Reshaping a minibinder against a bacterial FAA hydrolase family protein

The site on this target, a bacterial protein of the fumarylacetoacetate (FAA) hydrolase family, posed a problem of mixed chemistry. Its helices and loops presented aliphatic and aromatic side chains alongside hydroxyl groups and arginines, so a binder had to cover greasy surface without leaving polar groups stranded. All structures and binding outcomes described here were computed, and none was measured.

The target sequence was: MQIRRRLAAENSILVETRDHPDEEWAAGDARTAFGFESPFAPSWEAERALADGVAEGDLLLPFQPLSFRDFMLYEQHNIDAARGYVGRYRRGVAGLARAYEAVTRSVFPAFRPKPLWYRQPIYYMGNAATIVPSGTVVRAPGYTKALDYELELAFVLRSPLLDASPAEAEQAIGAFVVLCDFSARDVQIAEMNSGFGPQKAKHFLTSLSSTAVSAADVLPQWTKLRARVEINGKTVANPDAGRSRWSLGEVLAHASAGERLHAGELFATGTFVGGSGMEIGRWLQPGDYLRLDIDGVGTVEHRIL

The 69-residue starting binder was: DEEEQKEKLKKFIYFAMKKYPKYLSDEDIKKIKSLVDDGGLKTLRKILDVLAMIIYNALINGEDDEDDD

Folding the sequences together gives this model.
Amino acid sequence: MQIRRRLAAENSILVETRDHPDEEWAAGDARTAFGFESPFAPSWEAERALADGVAEGDLLLPFQPLSFRDFMLYEQHNIDAARGYVGRYRRGVAGLARAYEAVTRSVFPAFRPKPLWYRQPIYYMGNAATIVPSGTVVRAPGYTKALDYELELAFVLRSPLLDASPAEAEQAIGAFVVLCDFSARDVQIAEMNSGFGPQKAKHFLTSLSSTAVSAADVLPQWTKLRARVEINGKTVANPDAGRSRWSLGEVLAHASAGERLHAGELFATGTFVGGSGMEIGRWLQPGDYLRLDIDGVGTVEHRIL
Amino acid sequence: DEEEQKEKLKKFIYFAMKKYPKYLSDEDIKKIKSLVDDGGLKTLRKILDVLAMIIYNALINGEDDEDDD
């Protein structure tokens, strides 16, 4: 089942569903579509959509996330991003790293995730209040010259979890969306070096696809999902969901350990390998048009100012 | 082969010490040279990994890092 929401007159919100991409959209309701109702007043969500530039009659977020946490499930993305960062911002050591890798045929040690990453799922707390729908015009915050994208798969809970097994946790997944984790790369490493997770590097903006897909249609084959990054109509990468360090059940089981999770909480996988500009040395520039696709899930697209 | 790889590692260790002498004491250099001269492949690789991380940490945290974005 595919789910979307449309802004309607007088700050009302319409839920629409369809079972297949070839079918017309029909009226639906949130509880039937996601397994939970929004805890936010419709007028609050409508006013927020208007502030983000959504016009009456246009699509908004398929749901307003209660919270957002972004996992880092892809080892090779972390390695490629670290290598990209050093090559661009730490030129004094970049030569050493390249020579090491050429001679040893091994990853430079500083590019590997730290040991804890291998022992448990690692995440940072995102800002659910700055999540915007696909189609929102994006402007880099004034403190960055290195605006980047991150193509991710995200999923929302339909039921609560506490001390859950991986199997129980998977059953609590309600829907999937495409997520873009916009990033200020020139700010990010300094914040990470403070010993705390990213703040200004990430919290200014995140986006979701306007269509969500029910978990039954994605979850059984989610590790086989194929993706595409396009900038200005040109494909720049073909990421996929393969080689995650943890299953989604293991991710949620970890998150629920000693911590009650609620319906409406959003979780993301982290960037698919090749799913960022940092990995390929390409920042978003004013005038760019970004499109992120995950086959069978949806699309996130934005004009960059 | 193993002897060819040992020679590549030895050359790289010496290159790194020569290019980044600021971050190594004379005592560190002397100790590394003695270990490299008699080292097997695994020992040379371990020396290289330690040396590379010393240099990396100094460059990332040092006042001489010119990439300050």

Residues numbered up to 69 below belong to the binder, and higher numbers to the target. The binder lay against the site mainly through its third helix, with help from its first. Each step edited the best design so far, called the parent sequence, and was compared with it.

The first step combined Arg45Tyr, Asp49Ser, Ala52Gln and Leu59Lys, all in the third helix. Arg45 had hydrogen-bonded to target Tyr100 and Ser106 and touched Thr104, Asp49 had hydrogen-bonded to Tyr100, Ala52 had touched Phe108, and Leu59 had rested on Val93. In terms of predicted binding, this was a large step backward. No reliable bound arrangement emerged, and the edits were dropped. Putting polar groups against greasy surface while disturbing hydrogen bonds may have been too much at once.

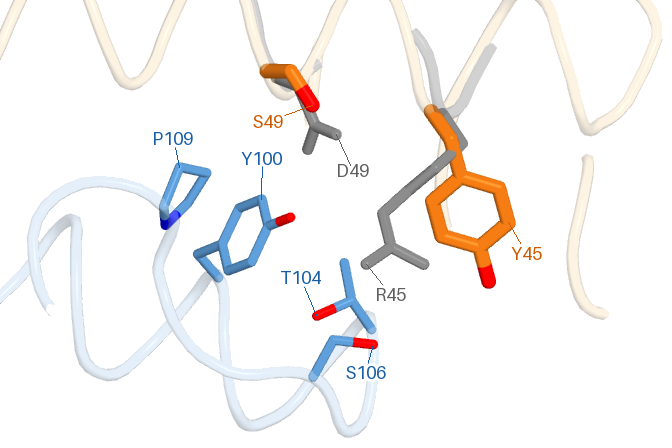
Arg45Tyr and Asp49Ser are laid onto the earlier design's pose near target Tyr100, Thr104, Ser106 and Pro109, with old side chains gray, new ones orange and target residues blue. Each close-up shows one of several predicted models, with close polar atoms joined by dashes; the text goes by what most predictions agree on, which may be fewer bonds.

The next step made Tyr20Phe, Arg45Ser, Ala52Tyr and Tyr56Val. Tyr20, in a binder loop, had touched target Leu96, and Tyr56 had covered Val93, Phe108 and Ala110, while Arg45 and Ala52 had the contacts just described. The modelled interface was plausibly far less stable, and the parent sequence stayed. The binder could not be placed with confidence. A ring at 52 may have crowded the target while valine at 56 fell short of it, though neither edit was tested alone.

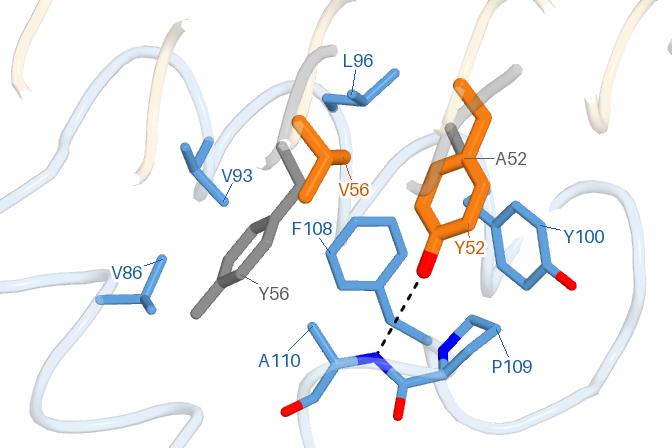
Ala52Tyr and Tyr56Val are shown with target residues including Val93, Leu96, Tyr100, Phe108 and Ala110.

Gln5Phe, Ser34Ala, Ile47Thr and Leu59Met came next. Gln5, in the first helix, had hydrogen-bonded to the backbone of target Val103, and Leu59 had touched Val93, whereas Ser34 and Ile47 had no lasting target contact. For binding, the set was predicted to be beneficial, and it became the parent sequence. Phe5 lay against Thr104, Met59 reached Gly92 as well as Val93, and Asp49 gained contact with Pro109, although Arg45 let go of Tyr100 and Thr104. Broader nonpolar coverage may have outweighed the lost hydrogen bonds, but no single edit could be credited.

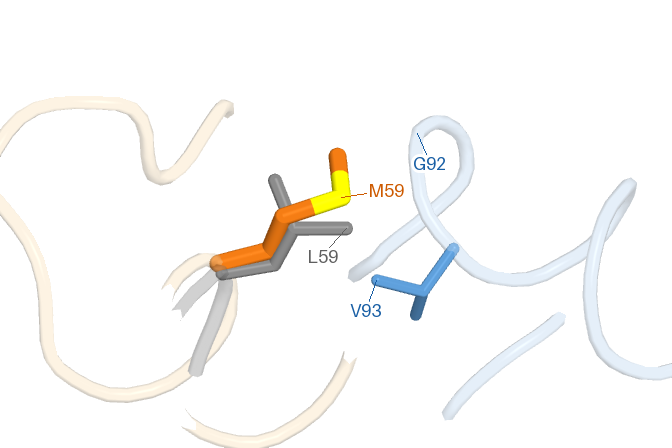
Leu59Met is shown with target Gly92 and Val93.

Tyr20Leu, Asp49Phe and Asp65Gln followed. Tyr20 had leaned on target Leu96, Asp49 had hydrogen-bonded to Tyr100 and touched Pro109, and Asp65 had no persistent partner in this parent. The computed result was a major setback for binding, so the edits were discarded. No dependable complex was found. Phenylalanine cannot replace a carboxylate's hydrogen bond to a tyrosine hydroxyl, which was one possible cause among the three changes.

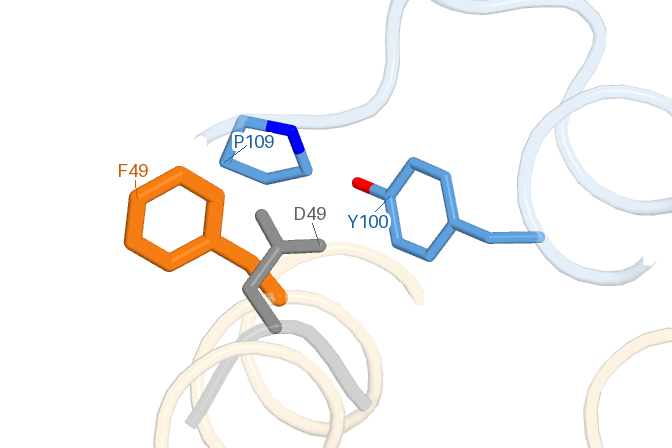
Asp49Phe is shown with target Tyr100 and Pro109.

Lys31Arg exchanged one positive side chain for another in the second helix, where the lysine had made no regular target contact. The predicted interface was about as stable as before, and the edit was not kept. Arg31 also stayed clear of the target. A salt bridge appeared elsewhere, between Asp65 and target Arg90, without evident benefit.

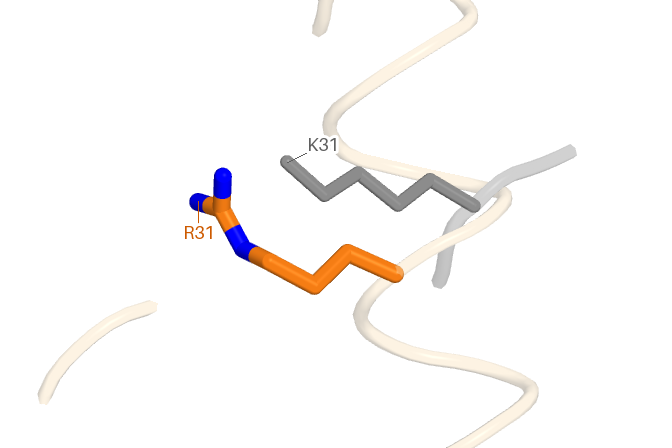
Lys31Arg is shown, with no target residue close enough to draw.

Asp37Lys reversed a charge in the same helix, at another position without a steady target partner. For modelled binding, it was inconsequential, and the parent sequence was retained. Lys37 found no partner either, so this charge probably lay too far from the site to matter.

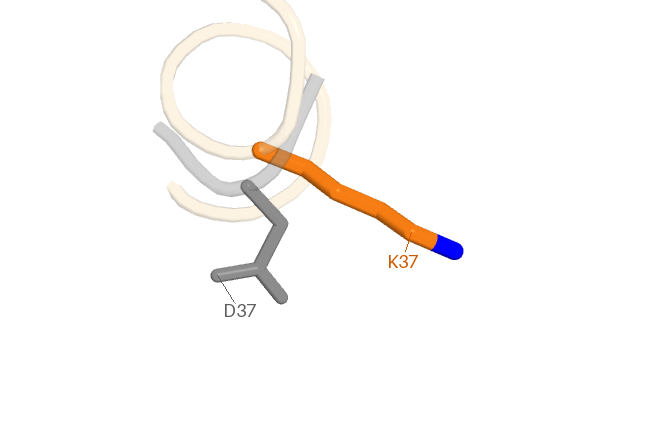
Asp37Lys is shown, with no target residue within drawing range.

Asp49Trp replaced the carboxylate that had hydrogen-bonded to target Tyr100 and sat against both that residue and Pro109. In terms of predicted binding, it was a step backward and was rejected. Trp49 kept only the Pro109 contact, and Arg45 lost its hydrogen bond to Ser106, although Ala52 now touched Tyr100. The position seemed to suit a compact hydrogen-bond acceptor, consistent with the earlier losses in variants carrying serine or phenylalanine there.

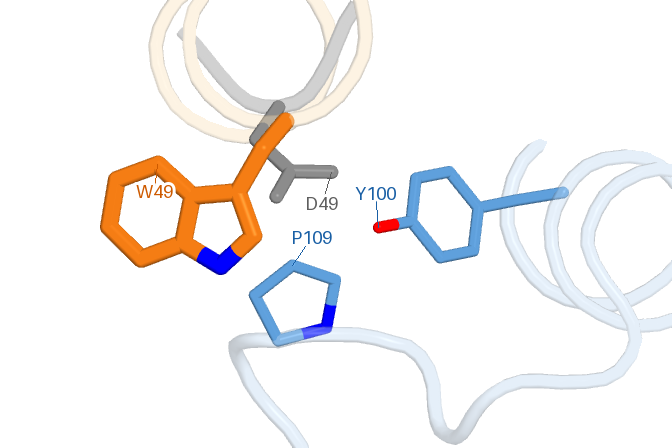
Asp49Trp is shown with target Tyr100 and Pro109.

Met53Ala shortened a third-helix side chain that had lain across target Pro109 and Ala110. The computed interface was plausibly much less stable, and methionine stayed. Ala53 no longer held any contact with the target. Because this edit came alone, it was good evidence that methionine's long nonpolar reach mattered here.

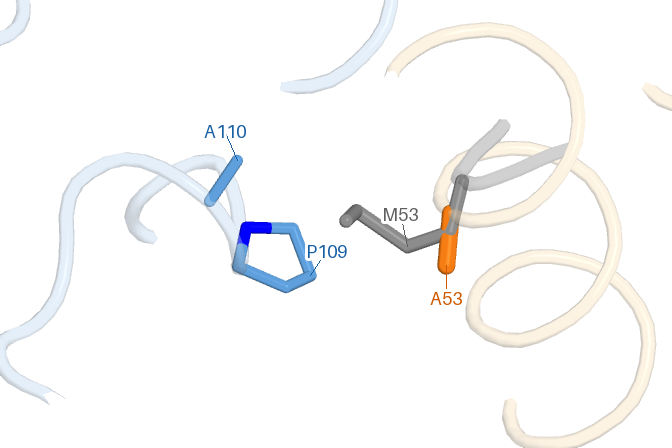
Met53Ala is shown with target Pro109 and Ala110.

The following step joined Lys8Trp, Met53Tyr, Tyr56Phe and Asp68Glu. Lys8 had only grazed target Val103, Met53 had covered Pro109 and Ala110, Tyr56 had met Val93, Phe108 and Ala110, and Asp68 had no stable contact. For binding, the combination was predicted to be very harmful and was set aside. The binder had no convincing placement. A rigid ring may have fitted poorly where flexible Met53 had been, but the other edits could also have contributed.

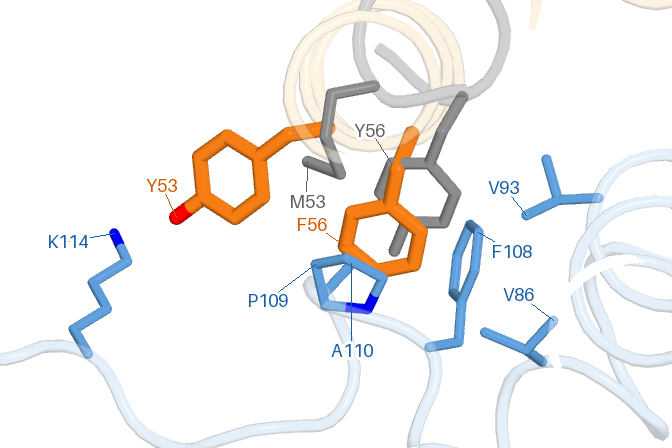
Tyr56Phe and Met53Tyr are shown with target residues including Val93, Phe108, Pro109 and Ala110.

Ala52Val added two methyl groups in the middle of the binding helix, where alanine had touched only target Phe108. In terms of predicted binding, it was an improvement, and it entered the parent sequence. Val52 nestled against Leu96, Tyr100, Phe108 and Pro109. It apparently filled a nonpolar hollow that alanine had left partly empty, and for which the earlier glutamine and tyrosine may have been too polar or too large.

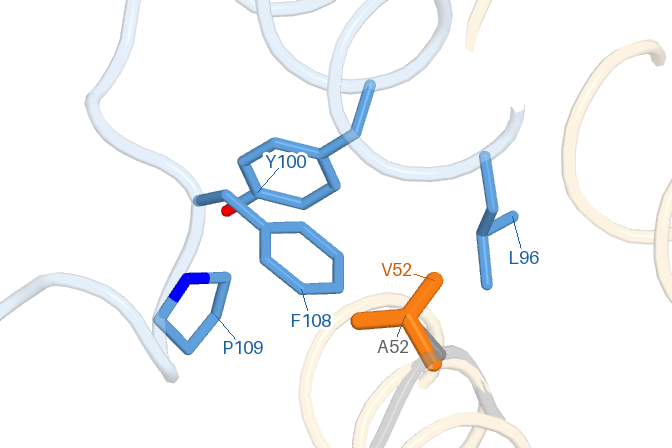
Ala52Val is shown with target Leu96, Tyr100, Phe108 and Pro109.

Tyr56Met replaced the ring that had rested on target Val93, Phe108 and Ala110. The modelled interface was plausibly as stable as before, so the parent sequence stood. Met56 covered the same residues. Elsewhere, Glu63 and Asp64 formed salt bridges with target Arg90, and Tyr20 came away from Leu96. Position 56 seemed to need nonpolar reach more than an aromatic ring.

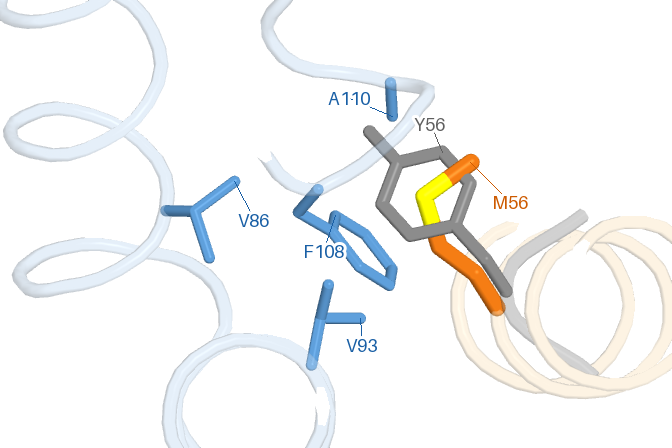
Tyr56Met is shown with target Val86, Val93, Phe108 and Ala110.

Lys22Pro altered a binder loop residue with no sustained target contact. For predicted binding, it made little difference and was not carried forward. Pro22 remained off the interface, and although Arg45 regained its hydrogen bond to target Tyr100, no advantage followed.

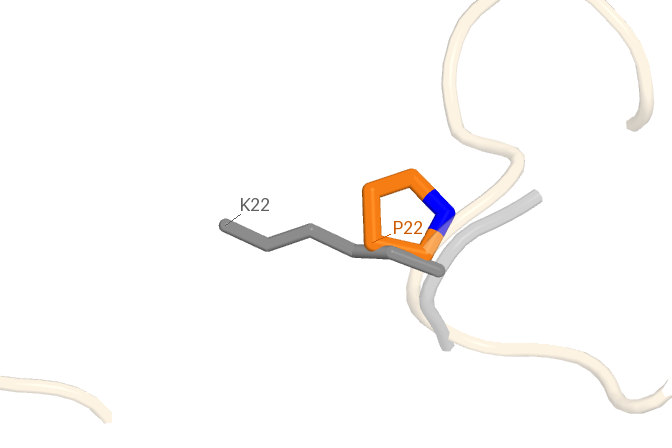
Lys22Pro is shown, with no target residue near enough to appear.

Val50Asp, Tyr56Met and Ala58Gly were then made together in the third helix. Only Tyr56 had steadily touched the target, at Val93, Phe108 and Ala110. In terms of computed binding, the trio was an improvement, and it became the parent sequence. Met56 kept those contacts, while Asp50 and Gly58 made none. Asp49 gained a salt bridge with target Arg112, and Tyr20 drifted from Leu96. Since Tyr56Met alone had been neutral, the gain probably involved the other edits or the combination, though the contacts did not show how.

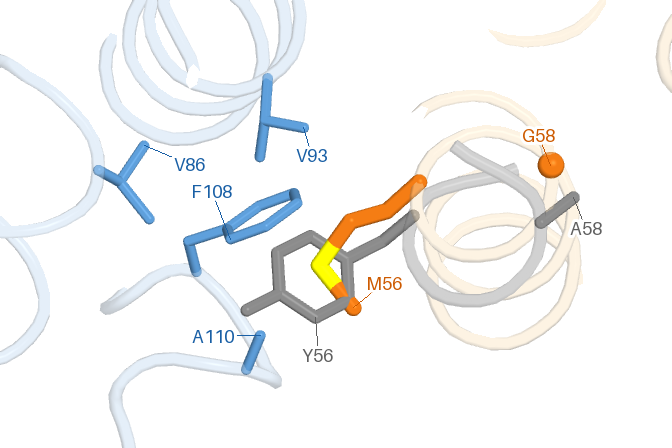
Tyr56Met and Ala58Gly are shown with target Val86, Val93, Phe108 and Ala110.

Phe12Ile, Met56Arg and Glu63Gln came next. Phe12, in the first helix, had lain on target Ala99, Tyr100 and Val103, Met56 had occupied the patch around Phe108, and Glu63 had paired with Arg90. The predicted interface was far less stable, and the edits were abandoned. No trustworthy bound structure resulted. Losing a broad ring, putting a charge on a greasy patch and removing a salt bridge were all plausible causes.

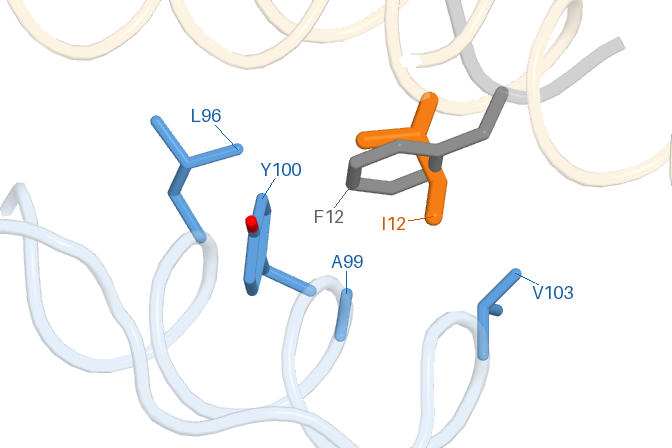
Phe12Ile is shown with target Leu96, Ala99, Tyr100 and Val103.

Another step combined Val52Ser, Met59His and Glu63Tyr. Val52 had filled the hollow beside target Tyr100 and Phe108, Met59 had touched Gly92 and Val93, and Glu63 had bridged to Arg90. For modelled binding, these edits were strongly harmful and were not kept. Ser52 touched only Phe108, Tyr63 found no partner, Phe12 left Val103, and Asp49 lost its bridge to Arg112. New contacts from His59 to Arg90, Phe12 to Leu96, and Tyr20 to Val93 and the Gly92 backbone did not compensate. Emptying the hollow was a likely contributor, given what valine alone had added.

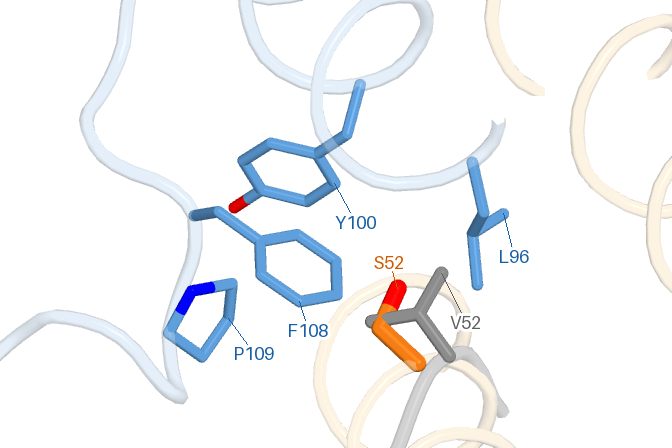
Val52Ser is shown with target Leu96, Tyr100, Phe108 and Pro109.

Leu9Phe, Tyr20Thr, Leu48Ile and Glu63Ser followed. Leu9 had brushed target Val103 and Thr104, Tyr20 had scarcely reached Leu96, Leu48 had pressed on Tyr100, and Glu63 had paired with Arg90. In terms of predicted binding, this was a long step backward, leaving the parent sequence unchanged. The binder's position was too uncertain for contacts to be read. Reshaping the packing near Tyr100 or losing the salt bridge might have been responsible.

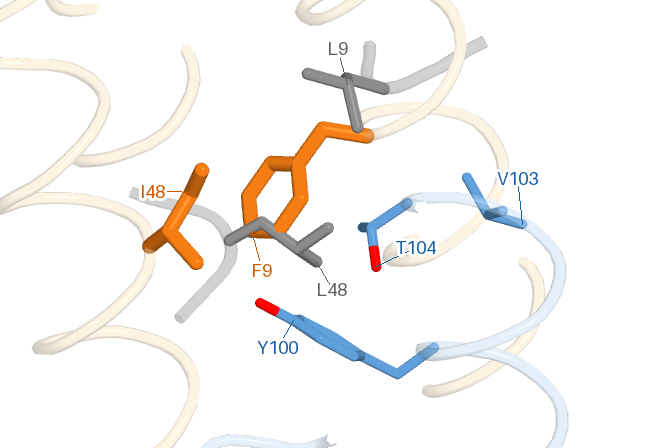
Leu48Ile and Leu9Phe are shown with target Tyr100, Val103 and Thr104.

Arg45His shortened the side chain that had hydrogen-bonded to target Ser106. The computed interface was plausibly as stable as before, and arginine was retained. His45 hydrogen-bonded to Tyr100 instead, while the bridge between Asp49 and Arg112 disappeared. One polar contact seemed able to stand in for another here.

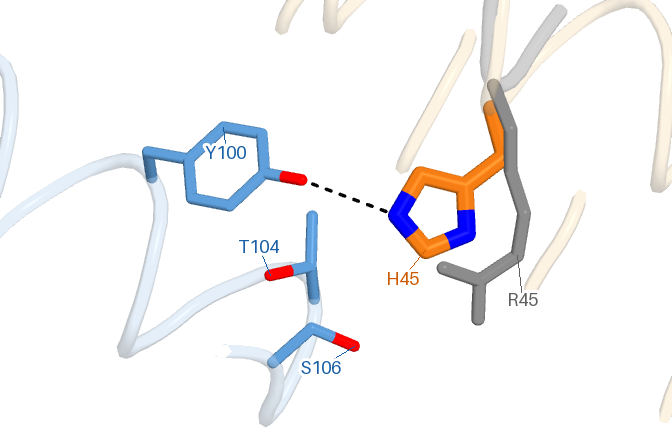
Arg45His is shown with target Tyr100, Thr104 and Ser106.

The best design overall carried Gln5Phe, Ser34Ala, Ile47Thr, Val50Asp, Ala52Val, Tyr56Met, Ala58Gly and Leu59Met. It was predicted to bind far better than the starting binder, with a confidently modelled interface.

Its sequence was: DEEEFKEKLKKFIYFAMKKYPKYLSDEDIKKIKALVDDGGLKTLRKTLDDLVMIIMNGMINGEDDEDDD

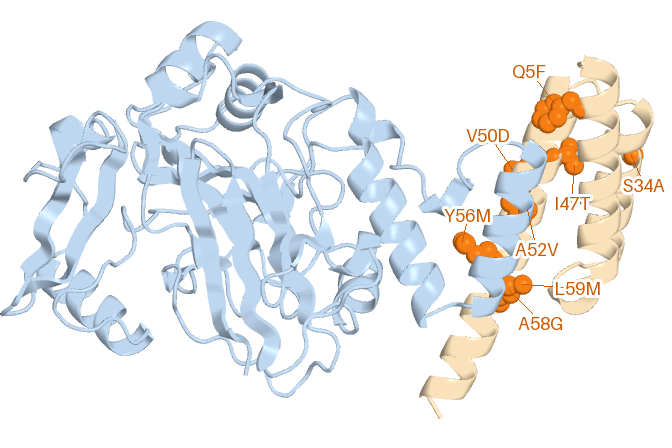
The whole final complex is shown with the target pale blue, the binder pale orange and side chains that differ from the start as orange spheres.

For this target, the predictions favored a nonpolar stripe along the binder's third helix. The clearest evidence was for a small branched side chain at 52, among target Leu96, Tyr100, Phe108 and Pro109, and a long flexible one at 53, over Pro109 and Ala110. Methionine or tyrosine served at 56. Leu48, Ile55, Met59 and Ile60 extended the stripe, and Phe5 and Phe12 covered the target helix from Ala99 to Thr104, though their individual contributions were untested.

Around that core, the predictions favored aspartate at 49 for target Tyr100 and accepted arginine or histidine at 45. Glu63 and Asp64 faced Arg90, and every variant replacing Glu63 fared much worse, but always alongside other edits, and added salt bridges did not reliably help. The changes to avoid were trimming Met53 to alanine and putting a bulky ring at 49, and, less certainly, placing polar or oversized groups at 52 or a charge within the stripe.